# Mutating a minibinder against a DUF6875 protein

The target is the DUF6875 domain-containing protein from Actinomycetes.

Target sequence: MLSHPAGDVSLFEPGHPDLPPAAEVVLAWARSYLCRPHPDLGRGGDVCPYTALSLERGGLFLAVHPGRPDLRAVMTAYRDWFPELPPRAWPAARYRTVLVVLPDVPPGEIDRAQRELKPGFVERGLMIGEFHPGPPSAQGLWNADFRPMRSPLPLLAVRHMVAADAPFLRSDPEQLAAYRRRFGDRGAHR

Starting binder sequence: MKESKKEKLIELFGEDIKFFFGYLDDKPDKDIDKLIEKASAVKDDPEKGDEELFFLLSEVIFFR

Structure prediction before any mutation:
């Protein structure tokens, strides 16, 4: 278990003996869903290509916050801590992933939190993703009938922005500018 | 994707590239050849090679 120096938040590695039950549920889901192909995905490969590699390189961490925490405060703490987490060496650092499990937060509040917090994450070269058991709003990029952002428990996920993220950023001028600062114009037009 | 191209990709990117073979199998051979060419040209700078890989994989992410 990793504890932030400020003491507000902690992270568990997947193999930790005291991994909370909610984190075990999410980890099993990540292995069986994110790390596998899906017939409705609309492309080849795993649902998320980074999750299996993140697990392999010790870059996936889990947290559980029961009840109705202040999502801005909690997620800002993980956002600011994220760059300091292991692995720090390239390329393993690229695949670093934090899954913040929020078992008692309603789906609408998860969606609102992601929407409201995304600008502060994107400004810092990070992405925040919303998953929950309710009907997800996000369509799959490769199949509009697929809803990839479905999980057994509500959660917010954190990862590095990558060159492939342009489709999620180009419709907002400030988010596109943040993308361009990191990847230039090449990816922005695709 | 031919086995010889898989071997070249492993040589250029290390064993981690195997995690992306499912995506790369859907790409045209010309795109794989261009990736190999570009990554070979910058083999002393692994970060530049990785950027070429992730530009080719532009369709793999679904966080918004």
């Amino acid at each position: 278990m990793l504890s932030h120096p400020a003491g507000d938040v902690s992270l568990f590695e997947p193999g930790h003996p005291d991994l909370p039950p909610a984190a075990e549920v999410v980890l099993a889901w990540a292995r069986s869903y994110l790390c596998r192909p899906h017939p409705d995905l609309g492309r080849g490969g795993d649902v998320c290509p980074y999750t299996a590699l993140s697990l392999e390189r010790g870059g996936l961490f889990l947290a559980v916050h029961p009840g109705r925490p202040d999502l801005r405060a909690v997620m800002t703490a993980y956002r600011d801590w994220f760059p300091e987490l292991p692995p720090r060496a390239w390329p393993a650092a690229r695949y670093r992933t934090v899954l913040v499990v929020l078992p008692d937060v309603p789906p609408g509040e998860i969606d609102r939190a992601q929407r409201e917090l995304k600008p502060g994450f994107v400004e810092r070269g990070l992405m925040i993703g919303e998953f929950h058991p309710g009907p997800p709003s996000a369509q799959g990029l490769w199949n509009a009938d697929f809803r990839p952002m479905r999980s057994p428990l509500p959660l917010l996920a954190v990862r590095h922005m990558v060159a492939a993220d342009a489709p999620f950023l180009r419709s907002d001028p400030e988010q596109l500018a943040a993308y361009r600062r990191r990847f230039g114009d090449r990816g922005a037009h695709r | 994707m031919k086995e010889s191209k898989k071997e070249k990709l492993i040589e250029l990117f290390g064993e981690d590239i195997k995690f992306f073979f499912g995506y790369l199998d859907d790409k045209p051979d010309k795109d794989i050849d261009k990736l190999i060419e570009k990554a070979s040209a910058v083999k002393d700078d692994p970060e530049k090679g990785d950027e070429e890989l992730f530009f080719l994989l532009s369709e793999v992410i679904f966080f918004r």

Every structure and binding change described here is a computational prediction, not an experimental observation.

Candidate 1. The I61→F/F63→L change seems to do nothing for predicted binding. Both mutations lie near the end of the binder's helix 4. Position 61 trades the target's F168 for P49 and Y50, while the smaller L63 keeps target F131 and R159 but lets go of G129 and A157. Binder D50 also gains a salt bridge to target R94. Gains and losses may simply cancel, and the starting design remains the incumbent.

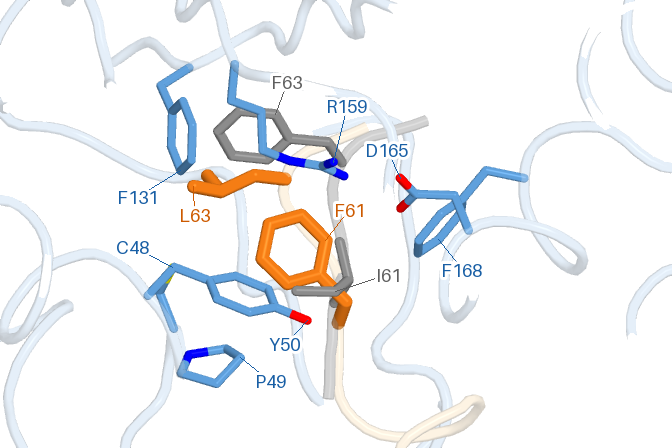
I61→F/F63→L near target P49, Y50, F131, R159 and F168, with old side chains gray, new ones orange and target residues blue. These views use one predicted model apiece and draw its polar contacts as dashes; the text follows the consensus of the predictions, so the two can differ.

Candidate 2. Against the incumbent, the E52→K variant loses on predicted affinity. In helix 4, E52 forms a salt bridge with target R186, and with lysine there the binder has no reliable placement. A likely reason is that the mutation replaces an attraction with two positive charges facing each other. The incumbent keeps E52.

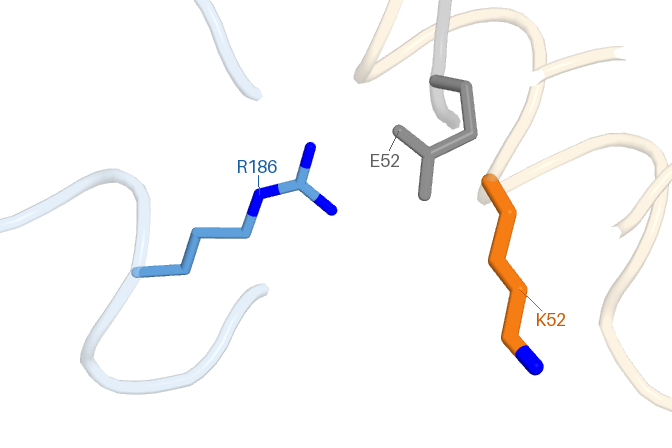
E52→K beside target R186, overlaid on the incumbent's pose.

Candidate 3. The modeled complex suggests that D16→Q/S58→Y loosens binding relative to the incumbent. D16, in helix 2, rests against target L53 and pairs with R57, while S58, in helix 4, only grazes target A164. The variant's position is uncertain. Glutamine gives up the charge needed for a salt bridge, and tyrosine may be too bulky for the serine's space, so either could be responsible. Neither is kept.

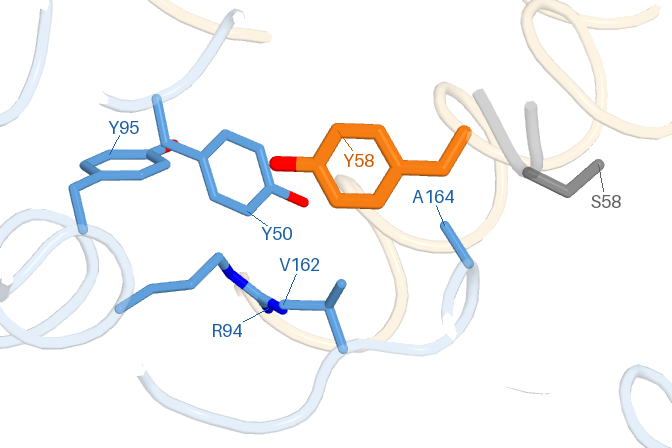
S58→Y among target Y50, R94, Y95, V162 and A164, overlaid on the incumbent's pose.

Candidate 4. For Y23→I/F62→I, the predicted direction of binding is flat. Y23, in helix 2, lies along target G44, G45, D46 and P49 and hydrogen bonds to the D46 backbone, whereas I23 touches R43 and P49. The binder shifts, and position 62 leaves target C48 for A164, R190 and a backbone hydrogen bond to W142. Binder G22 also gains a backbone hydrogen bond with target G45. The new contacts may offset the old, and the incumbent stays.

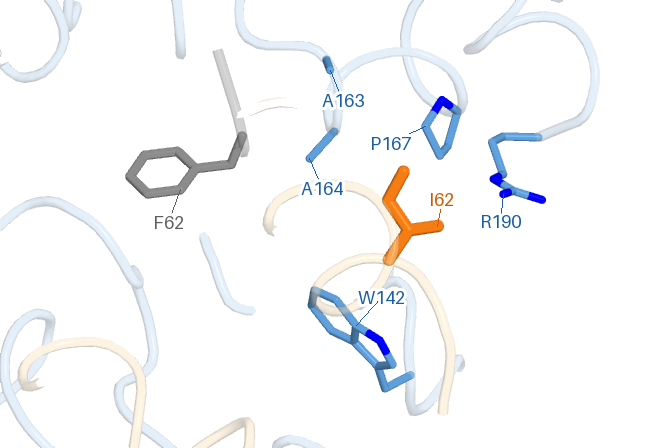
F62→I near target W142, A164 and R190, with the old binder overlaid on the new pose.

Candidate 5. The E47→N/R64→V change seems to leave predicted binding where it is. E47, in a binder loop, lies against target W90, but asparagine makes no lasting contact. The terminal R64 gives up a salt bridge to target E130 and contacts with Q114, K118, A138 and F168. In the shifted pose, V64 has only a backbone hydrogen bond to target R190. Losing so much at no evident cost suggests that the binder's tail is not a firm anchor. The incumbent is unchanged.

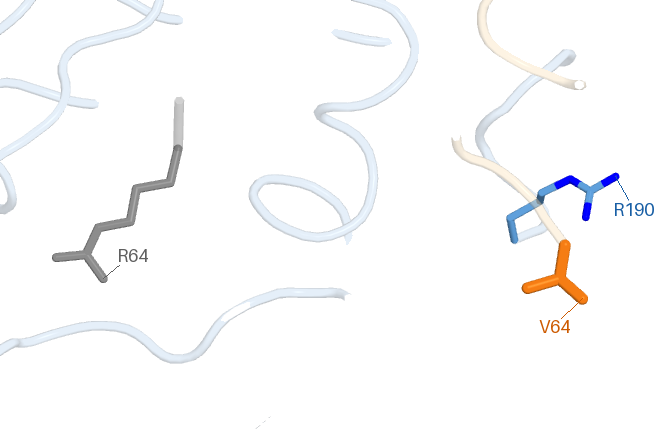
R64→V beside target R190, with the old binder overlaid on the new pose.

Candidate 6. Against the incumbent, D16→I/E47→L comes out behind on predicted affinity. Hydrophobic side chains replace the acids that meet target L53 and R57 (D16) and W90 (E47), and no dependable pose emerges. Candidate 5 tolerates losing E47, whereas both candidates that remove D16 fare worse. This points toward the salt bridge with R57, although D16 is never mutated alone. Both acids stay.

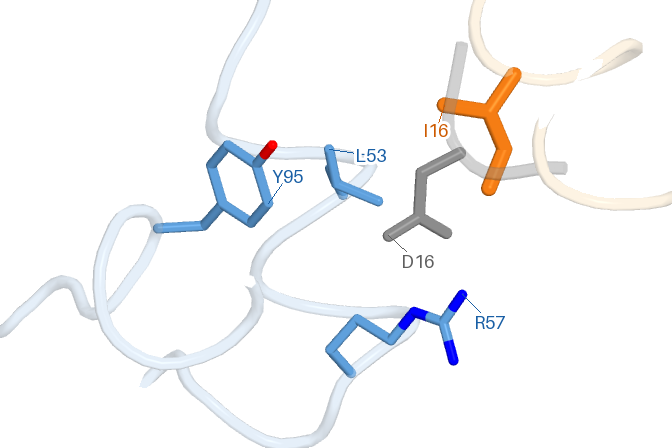
D16→I near target L53, R57 and Y95, overlaid on the incumbent's pose.

Candidate 7. Modeling suggests that K38→W/F63→L does not appreciably change binding. Position 38, in helix 3, makes no sustained target contact with either side chain. As the pose shifts, position 63 leaves the patch around target F131 and R159 and merely brushes the region around A163 and G187. Binder F55 gains target F183, and binder E59 gains R190. Again the end of helix 4 seems able to move at little cost. The incumbent stands.

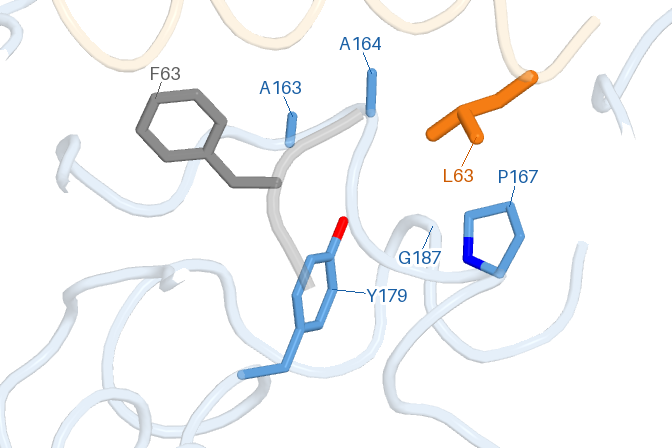
F63→L near target A163, A164, P167, Y179 and G187, with the old binder overlaid on the new pose.

Candidate 8. For Y23→M/K48→L, the predicted direction of binding is upward. Methionine gives up the tyrosine's hydrogen bond and its spread over target G44 to D46, retaining only P49, and the binder shifts. Position 48, in a binder loop, has no persistent target contact before or after. A flexible, nonpolar methionine may let helix 2 settle more comfortably, but the leucine could also act through the binder's own fold. Both mutations enter the new incumbent.

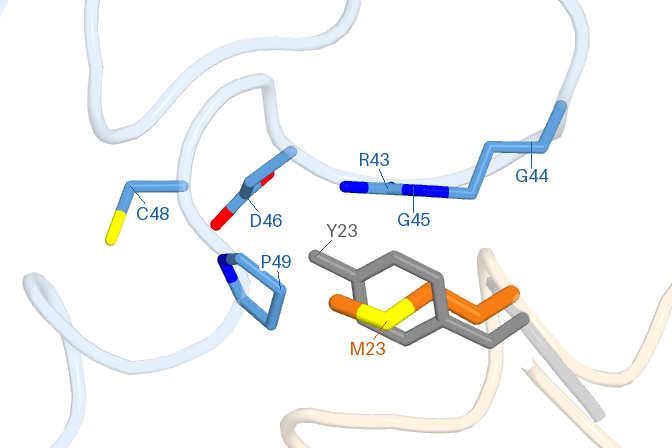
Y23→M beside the target loop containing R43, G44, G45, D46, C48 and P49.

Candidate 9. The M23→I change seems to hurt predicted binding. Both side chains rest on target P49, so the contacts do not explain the difference. Isoleucine branches close to the backbone and may adapt to this loop less readily than methionine. Its tie in candidate 4 is compatible with that idea, since the comparison there is with tyrosine and includes another mutation. M23 stays.

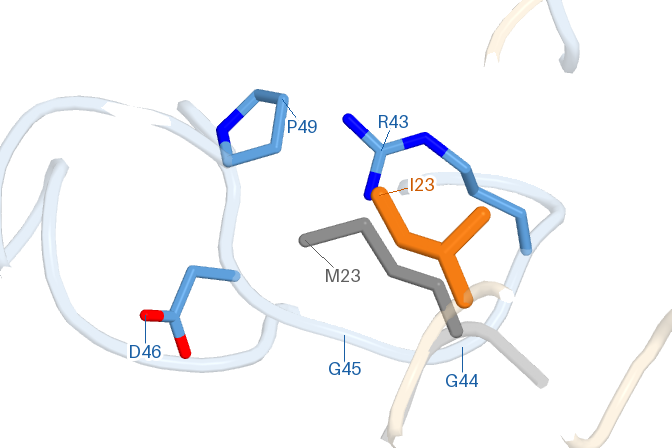
M23→I near target R43, G44, G45, D46 and P49.

Candidate 10. Against the incumbent, the E51→N/F54→K variant loses heavily on predicted affinity. In helix 4, E51 lies against target W90 and forms a salt bridge with R94, while F54 nestles among target Y50, R94, Y95 and V162. The variant finds no convincing pose. It both neutralizes an acid and puts a positive charge into a largely hydrophobic pocket beside an arginine, so the blame cannot be divided. Neither mutation is kept.

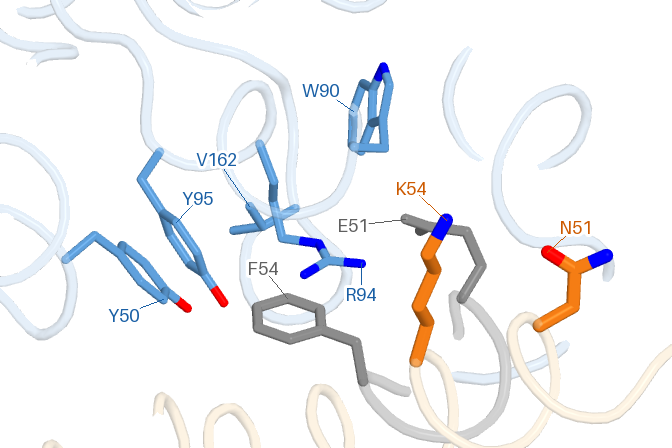
E51→N/F54→K among target Y50, W90, R94, Y95 and V162, overlaid on the incumbent's pose.

Candidate 11. The modeled complex suggests that F55→K greatly loosens binding. F55, in helix 4, covers target A163, R186 and G187, and the lysine variant cannot be placed with confidence. A phenyl ring can lie over small residues and the hydrocarbon stretch of an arginine. Lysine probably sacrifices that fit while adding repulsion from R186. The incumbent retains F55.

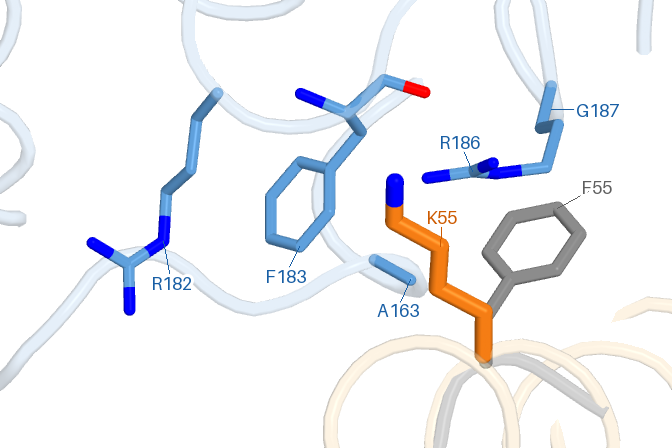
F55→K near target A163, R182, F183, R186 and G187, overlaid on the incumbent's pose.

Candidate 12. For F19→H, predicted binding moves sharply upward. F19, in helix 2, presses against target A52, L53 and E56. Histidine preserves the packing on A52 and L53 and adds a hydrogen bond to E56. It plausibly suits this half-polar site because it keeps a flat ring while offering the carboxylate a partner. In helix 4, D50, E52 and F55 gain packing on target P91, R186 and F183 respectively, though F63 loses A164. H19 joins the incumbent.

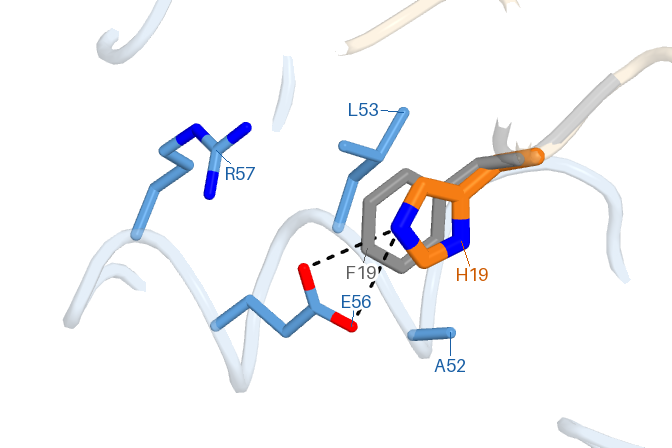
F19→H beside target A52, L53, E56 and R57.

Candidate 13. The F55→M change seems to weaken predicted binding. Methionine keeps the ring's current partners, target A163, F183 and G187, and also reaches R186. However, binder E51 loses a salt bridge to target R182, and binder E52 no longer packs against R186. Touching more residues need not mean fitting better: the rigid ring may help organize the neighboring charged contacts. F55 stays.

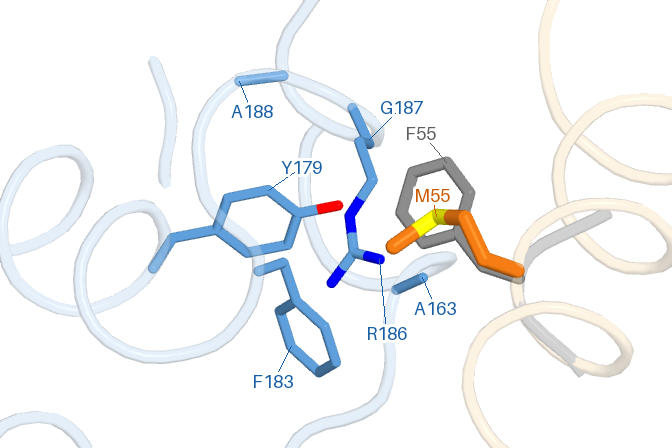
F55→M among target A163, Y179, F183, R186 and G187.

Candidate 14. Against the incumbent, G22→N/F54→W falls far behind on predicted affinity. Position 22, in helix 2, only skims target G44 and G45 with either residue. Tryptophan at 54 retains target R94 and Y95 but loses Y50 and V162, suggesting that the larger ring cannot seat as deeply. The helix 4 packing gained in candidate 12 also disappears, and new contacts from binder D16 to target Y95 and M23 to G45 do not compensate. The tryptophan is the likelier cause, though it is not isolated. Neither mutation is kept.

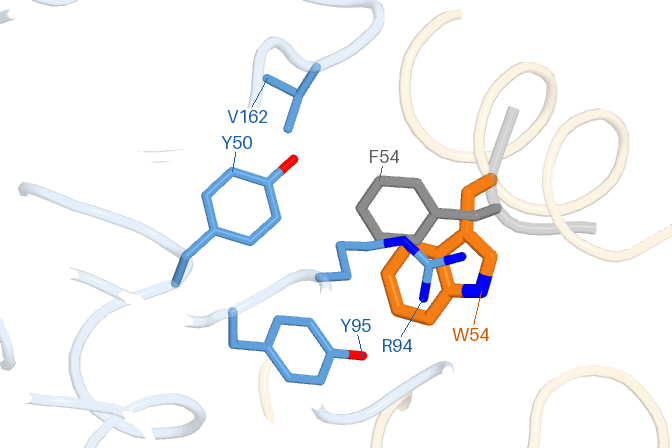
F54→W among target Y50, R94, Y95 and V162.

Candidate 15. Modeling suggests that E51→K/E59→K loosens binding severely. In the incumbent, E51 touches target W90 and forms salt bridges with both R94 and R182, while E59, farther along helix 4, has no consistent partner. The variant has no trustworthy pose. Placing lysine between two arginines is the most obvious explanation, although the added positive charge at 59 may contribute. Both glutamates remain.

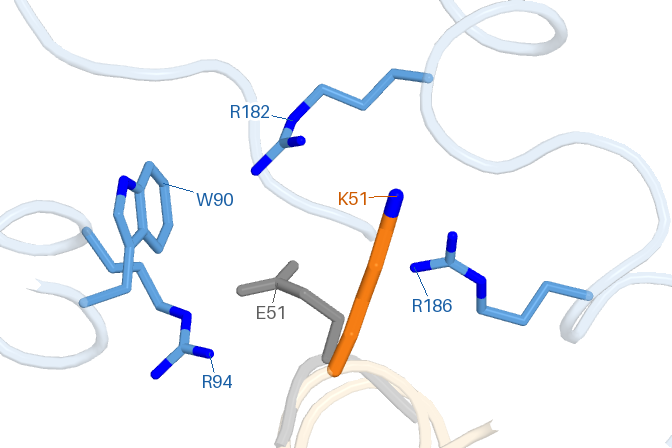
E51→K near target W90, R94, R182 and R186, overlaid on the incumbent's pose.

Candidate 16. For K6→R/S58→T, the predicted direction of binding is upward. Position 6, in helix 1, makes no regular target contact with either residue. S58 only just reaches target A163, whereas threonine packs against both A163 and A164. Binder F63 gains target G187 and R190, while binder E52 loses packing on R186 and F55 loses G187. Threonine's extra methyl group plausibly fills a small gap, though an effect of R6 cannot be excluded. Both mutations pass into the incumbent.

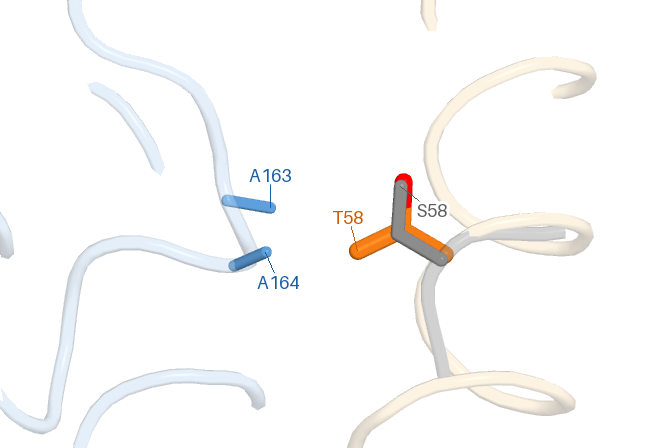
S58→T beside target A163 and A164.

Candidate 17. The F55→Q/F62→Y change seems to hurt predicted binding. F55 lies on target A163 and R186, whereas glutamine leaves A163, touches F183 and hydrogen bonds to R186. Meanwhile, binder E52 loses its salt bridge to that arginine. Y62 keeps target W142 and A164 and gains a backbone hydrogen bond to R190, but loses P49. The new hydrogen bonds apparently do not repay the lost packing and charge pairing, though the two mutations cannot be separated. The incumbent holds.

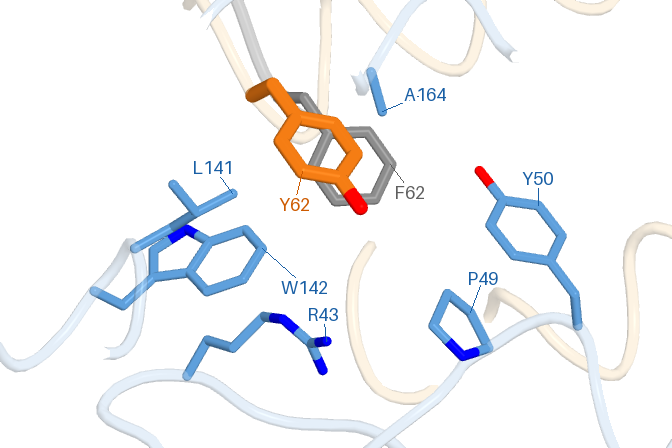
F62→Y near target R43, P49, Y50, W142 and A164.

The best design overall is candidate 16, which carries K6→R/F19→H/Y23→M/K48→L/S58→T. It is predicted to bind far better than the starting design, with a confidently modeled interface.

Final binder sequence: MKESKREKLIELFGEDIKHFFGMLDDKPDKDIDKLIEKASAVKDDPELGDEELFFLLTEVIFFR

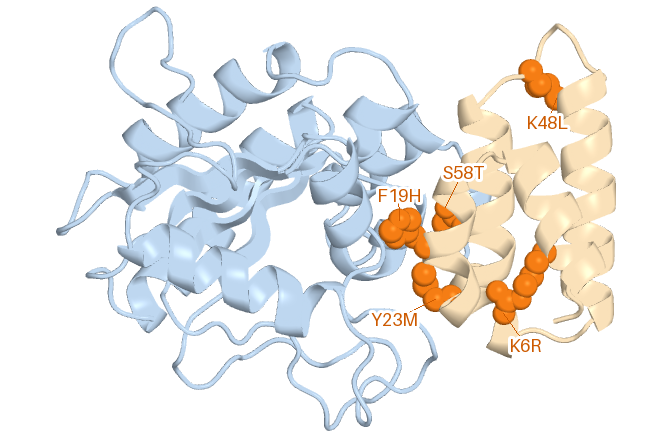
The final complex, with the target pale blue, the binder pale orange and the side chains that differ from the start shown as orange spheres.

The predictions favor a binder that meets this target with helices 2 and 4. On helix 2, the clearest preference is for histidine at 19, a ring that packs on target A52 and L53 while hydrogen bonding to E56. Flexible methionine is favored at 23, against target R43 and P49, and an acid at 16 appears useful opposite R57. Binder F20 covers target Y50 and L53, and binder D26 hydrogen bonds to the G44 backbone, but neither is tested by mutation.

On helix 4, the predictions favor acids facing the target's arginines: D50 and E51 with R94, E51 with R182, and E52 with R186. Beside them, phenylalanine suits position 54, in the pocket of target Y50, R94, Y95 and V162, and position 55, over A163 and R186. A small threonine at 58 fits against target A163 and A164. Binder F62 and F63 extend the packing, although this end appears more forgiving.

The models argue against lysine at binder positions 51, 52, 54 and 55, removing the acid at 16, isoleucine in place of M23, oversized rings at 54 or 58, and flexible or polar replacements for F55. The evidence is firmest at 19, 23, 52 and 55, where mutations are tested alone.